Mutations in a nanobody designed against a cupin domain protein

The target is an (S)-ureidoglycine aminohydrolase cupin domain-containing protein, possibly represented here by a single domain. The site spans a β-strand surface and an adjoining helical region.

Target sequence: MSQIGIEKGLSLQEAKRRGVFAWPTWECAASIFPWTYDADEECYLLEGRVEVTPEGGEPVSFGAGDYVRFPAGMSCTWRVIEPVRKHYVFR

Starting nanobody: QVQLVESGGGLVQAGGSLRLSCAASGSISRLLNMGWYRQAPGKQRELVAVIYSDGLRIYADSVEGRSTISSDNAKNTVYLQLSSLKPEDTAVYYCNAEWLEGPKHPDPKMYWGQGTQVTVSS

Numbering is sequential along each chain, without an antibody numbering scheme. All structures and outcomes are model predictions, and none has been checked by experiment.

Initially, the nanobody's CDR1 faces target T25 and E27, CDR2 covers L46, R85 and H87, and CDR3 meets P24 and T25. Framework residues reach target F21 and K16. Each design mutates the baseline, the best design so far, and is compared with it. Mutated residues always belong to the nanobody.

The first design introduces L32F in CDR1, where leucine packs against target T25 and E27. It scores below the baseline. No reliable binding pose emerges, possibly because a rigid aromatic ring fits poorly against these polar residues.

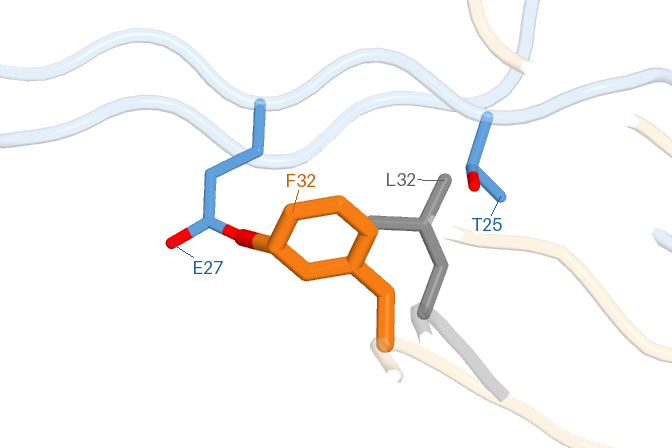
L32F beside target T25 and E27, with the old side chain gray, the new one orange and target residues blue. The close-ups each come from a single predicted structure, whose polar contacts are dashed; the description keeps to bonds found in a majority of the models.

L56T and Y59F are paired in CDR2. L56 only grazes target E47 and R85, while Y59 hydrogen-bonds to target K16 through its backbone. The pair is predicted to diminish binding, and the nanobody's placement becomes uncertain. Phenylalanine could make the same backbone bond, so the contacts do not explain the result.

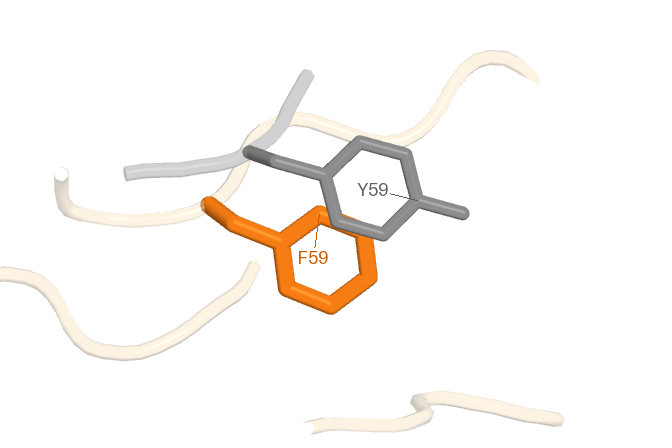
Y59F, with no target residue near enough to be drawn.

The next design combines L32N, replacing the leucine against target T25 and E27, with L100N at a CDR3 position that has no consistent target contact. The modelled interface improves, and both mutations enter the baseline. N32 hydrogen-bonds to T25, and N100 lightly touches T25 and W26. Elsewhere, nanobody E64 gains a salt bridge with target K16 and H105 a hydrogen bond to target K86, while Y37 loses its bond to the target F21 backbone. Small amides plausibly suit this polar strand edge better than leucines, although neither mutation can be credited alone.

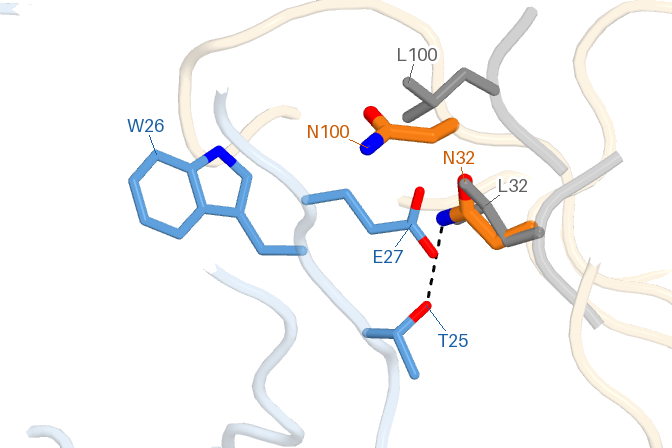
L32N and L100N with target T25, W26 and E27.

Y52D and P103W follow. In CDR2, Y52 packs on target L46, R85 and H87 and hydrogen-bonds to H87; in CDR3, the P103 backbone bonds to target W26. The design scores far below the baseline and yields no dependable complex. Aspartate probably cannot replace the ring's packing, and tryptophan may also disturb the loop.

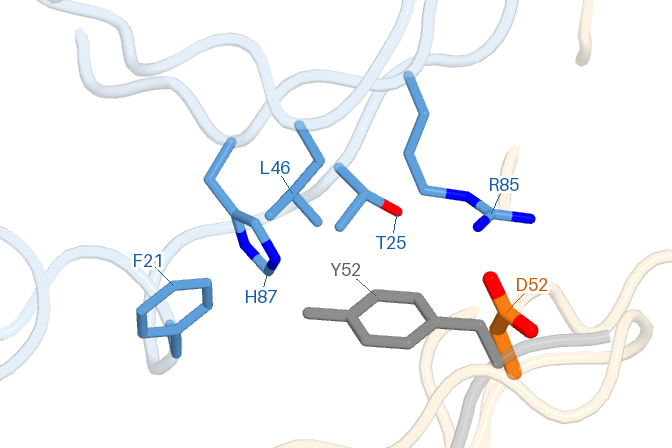
Y52D laid onto the earlier design's pose, with target F21, T25, L46, R85 and H87.

P108V replaces a CDR3 proline that rests on target P24. The modelled interaction gets weaker, leaving the binding orientation unresolved. Proline restricts the backbone, and valine may hold the loop less well.

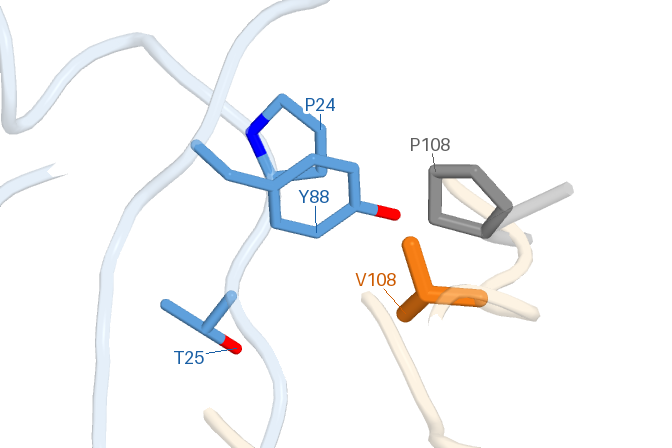
P108V with target P24, T25 and Y88.

N32S changes the residue hydrogen-bonded to target T25, and the accompanying S53R changes a CDR2 serine that brushes target E27 and R85. Together they are predicted to diminish binding. S32 keeps the T25 bond and packs on E27. R53 forms a salt bridge with E27 but also sits near the positive R85, so repulsion may offset the attraction. The serine's share is unknown.

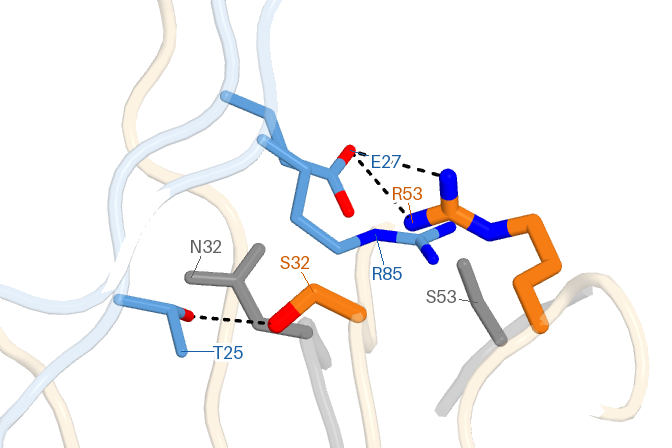
N32S and S53R with target T25, E27 and R85.

L56P and N100H alter two lightly engaged residues: L56 skims target L46 and R85, and N100 skims T25 and W26. The modelled interface deteriorates sharply, and no pose can be trusted. Such light contacts explain little, though proline could distort CDR2 or histidine could crowd the target strand.

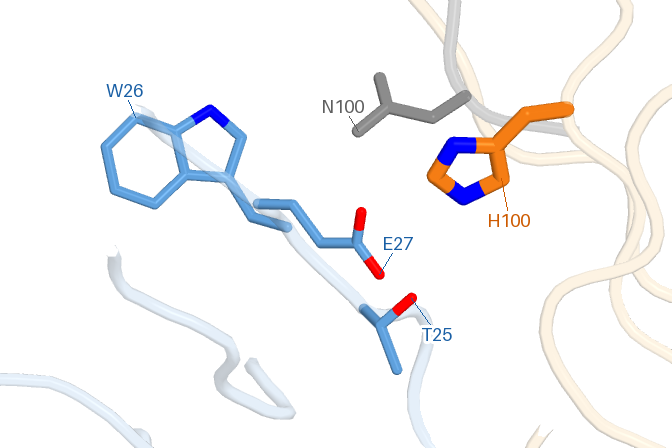
N100H with target T25, W26 and E27.

N33T replaces a CDR1 asparagine that hydrogen-bonds to target T25, while Y52H replaces the tyrosine against L46, R85 and H87. A large loss of binding is predicted, with no well-defined complex. Both new side chains can form hydrogen bonds, but they are shorter and may not reach the same partners.

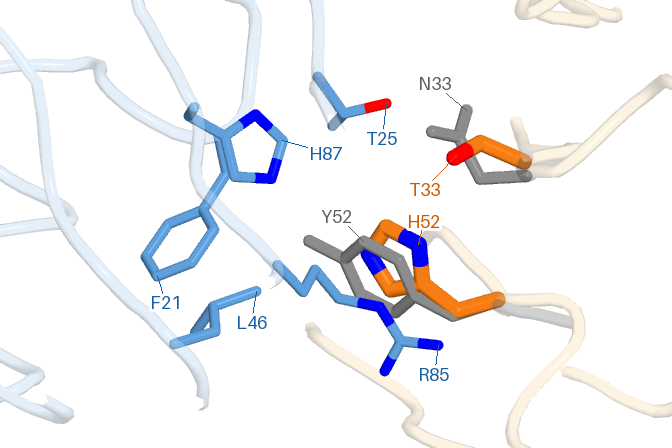
Y52H and N33T laid onto the earlier design's pose, with target F21, T25, L46, R85 and H87.

S53D and I58V both fall in CDR2, where S53 lies at the fringe of target E27 and R85 and I58 packs on target F21. This design scores well below the baseline and cannot be placed with confidence. Aspartate may be repelled by E27, and valine offers F21 less hydrophobic surface; either could contribute.

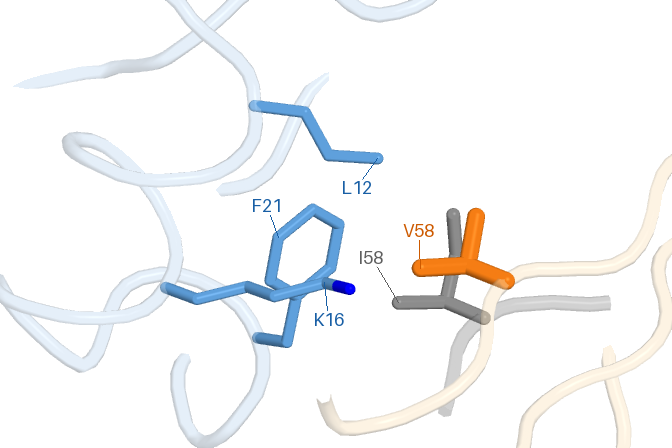
I58V with target L12, K16 and F21.

Y52R, made alone, replaces the tyrosine that covers target L46 and R85 and bonds to H87. The modelled interaction gets much weaker, without a credible pose. Arginine would bring a positive charge beside R85. Taken with the aspartate and histidine designs, this suggests that the site prefers tyrosine's broad, neutral ring and hydroxyl.

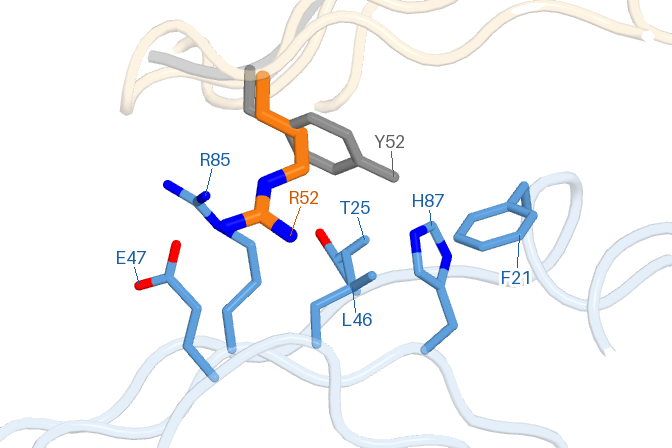
Y52R laid onto the earlier design's pose, with target F21, T25, L46, E47, R85 and H87.

H105P changes a CDR3 histidine that packs on target W26, W35, K86 and F90 and hydrogen-bonds to K86. It is predicted to boost binding greatly and is carried into the baseline. P105 itself packs on just W35, but its neighbours rearrange. Nanobody N100 now pairs backbone to backbone with target E27, and N32 switches its hydrogen bond from T25 to E27. Proline probably stabilizes a loop shape that fits along the target strand, outweighing both the lost histidine contacts and the approach of nanobody E101 to the like-charged E27.

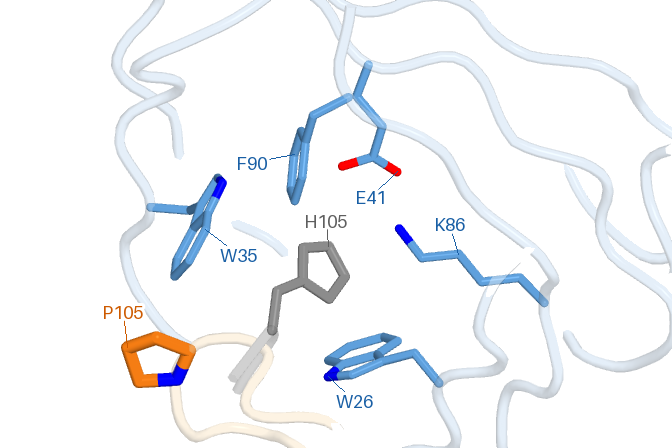
H105P with target W26, W35, E41, K86 and F90.

K104G removes a CDR3 side chain that makes only glancing contact with target W26. The result scores below the new baseline. G104 lightly touches W26, F33 and W35, which does not explain the decline; glycine may make the loop too flexible.

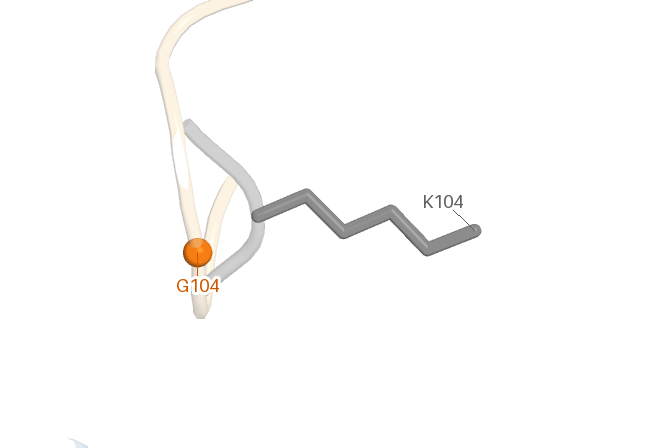
K104G, with no target residue near enough to be drawn.

P106D replaces the CDR3 proline packed against target W26, W35 and Y88. The modelled interface deteriorates markedly. D106 retains only a faint contact with W35, nanobody N100 loses its backbone pairing with target E27, and N32 shifts back to T25. A carboxylate is probably a poor match for this aromatic patch, and losing proline may also loosen the loop.

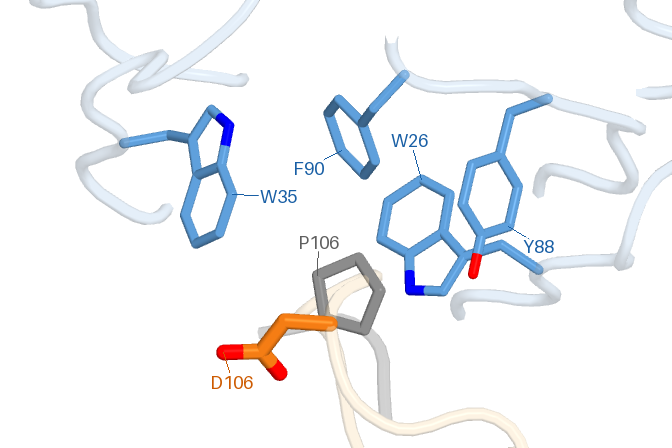
P106D with target W26, W35, Y88 and F90.

P106D is then combined with N33S, changing both the proline on the aromatic patch and the asparagine bonded to target T25. Predicted binding falls steeply, and this time no convincing pose is found. Serine may be too short to reach T25, but P106D is already very costly alone, so the role of N33S remains unclear.

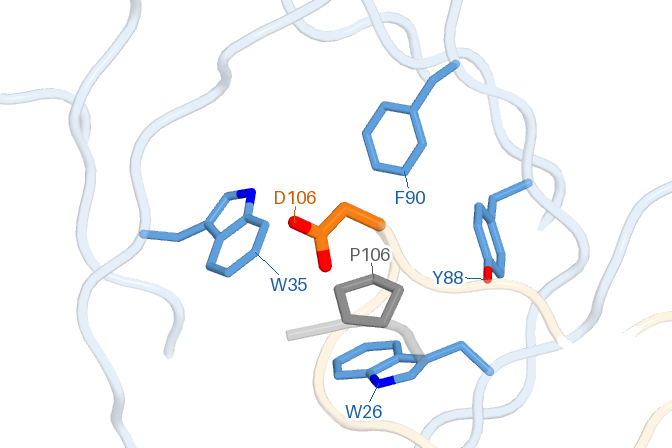
P106D, from the design that also carries N33S, with target W26, W35, Y88 and F90.

L31F changes a CDR1 residue with no lasting target contact. Its partner, E98N in CDR3, shortens a glutamate that packs on target P24 and T25 and hydrogen-bonds to T25, including its backbone. The modelled interaction is essentially unchanged, and the baseline is kept. F31 stays disengaged and N98 only grazes T25. New packing of nanobody M110 on target P24 and I58 on L46, plus the restored bond from Y37 to the target F21 backbone, may compensate.

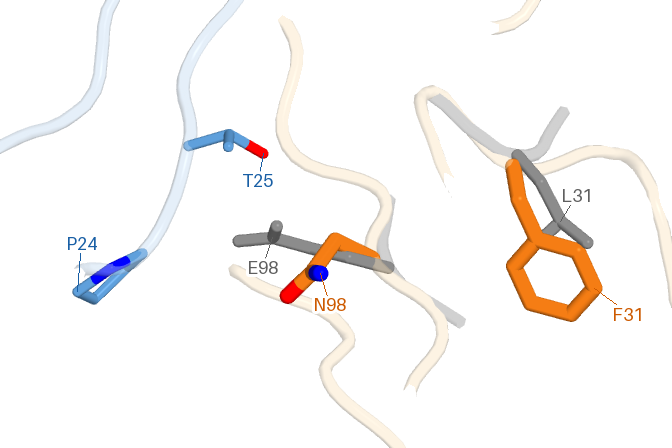
E98N and L31F with target P24 and T25.

E98N is next paired with P108V. E98 holds target P24 and T25, whereas P108 in this baseline merely brushes Y88. The combination scores below the baseline. N98 keeps a bond to the T25 backbone, and V108 packs on T25, W26 and Y88. However, the hydrogen bonds from nanobody N32 to target E27 and from N100 to the T25 backbone disappear, as does the salt bridge from E64 to target K16. The added packing seems to come at the expense of the wider fit.

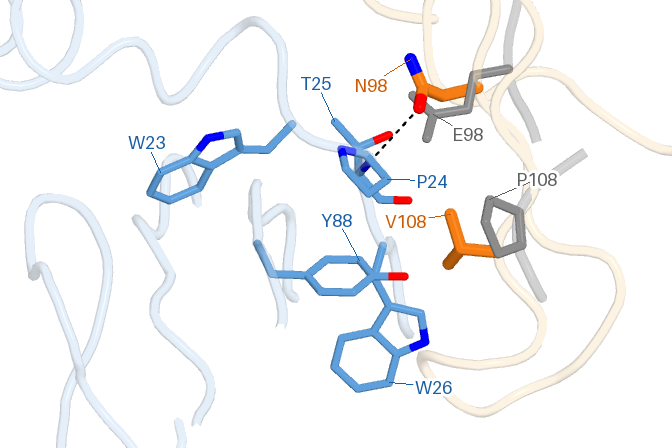
E98N and P108V with target W23, P24, T25, W26 and Y88.

P108V is also made alone on this baseline, replacing the proline that skims target Y88. The modelled interaction gets far weaker. V108 hardly touches T25, the same N32 and N100 hydrogen bonds are lost, and N100 no longer packs on target W26. P108 therefore appears to matter more for loop shape than for direct contact. The milder decline with E98N suggests that a shorter residue at 98 partly accommodates valine.

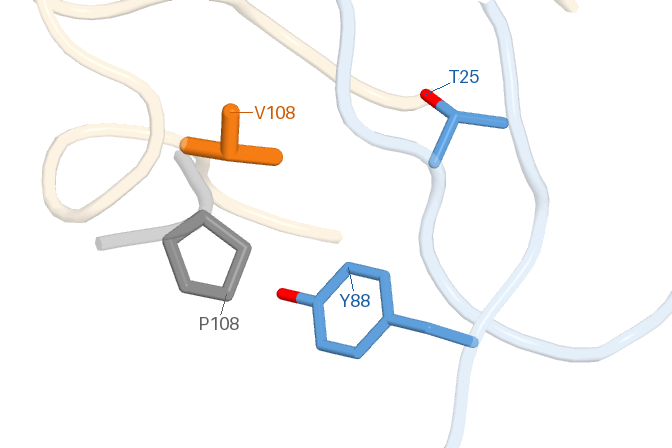
P108V with target T25 and Y88.

P103L and P108V together replace the proline now packed on target C28 and F33 and the one near Y88. The design scores far below the baseline, with no settled binding mode. Losing both prolines may unsettle CDR3, although P108V alone could account for much of the decline.

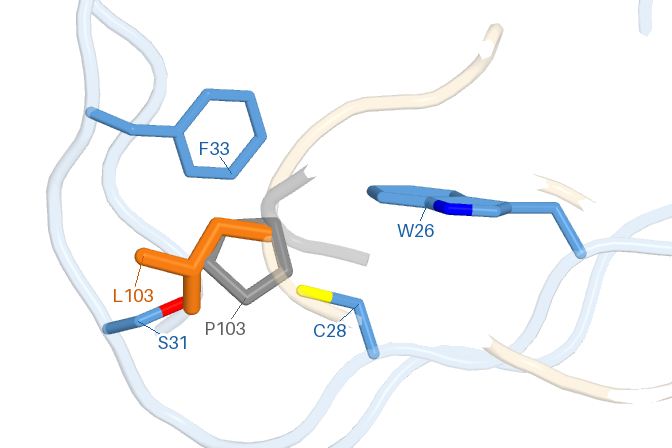
P103L with target W26, C28, S31 and F33.

The best design overall carries L32N, L100N and H105P. It scores far above the starting nanobody, and its predicted interface has moderate confidence.

Final sequence: QVQLVESGGGLVQAGGSLRLSCAASGSISRLNNMGWYRQAPGKQRELVAVIYSDGLRIYADSVEGRSTISSDNAKNTVYLQLSSLKPEDTAVYYCNAEWNEGPKPPDPKMYWGQGTQVTVSS

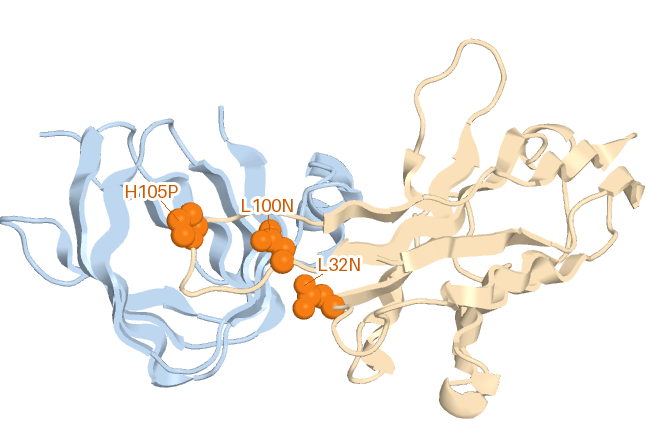
The final complex, with the target pale blue, the nanobody pale orange and side chains that differ from the start as orange spheres.

Against this target, the predictions favor a proline-rich CDR3 that lies along the strand from T25 to E27 and presents nonpolar rings to the neighbouring aromatics. Nanobody P103 meets target C28 and F33, P105 meets W35, and P106 meets W26, W35 and Y88, while P108 probably supports the loop. Small amides suit the strand's polar groups: nanobody N32 bonds to target E27, N33 to T25, and N100 to the strand backbone and Y88, with G102 adding backbone pairing to E27. E98 also bonds to T25 but appears more replaceable.

Beyond that strand, the favored design keeps tyrosine at 52 against target L46, R85 and H87, and hydrophobic L47 and I58 against target F21. Its acidic D54 pairs with target R85, and D61 and E64 with target K16, although these acids are never varied. The predictions argue against phenylalanine at 32, charge at 52 or 106, glycine at 104 and valine at 108. They also suggest caution with either charge at 53, between target E27 and R85, and with added packing that disrupts the hydrogen bonds along the strand.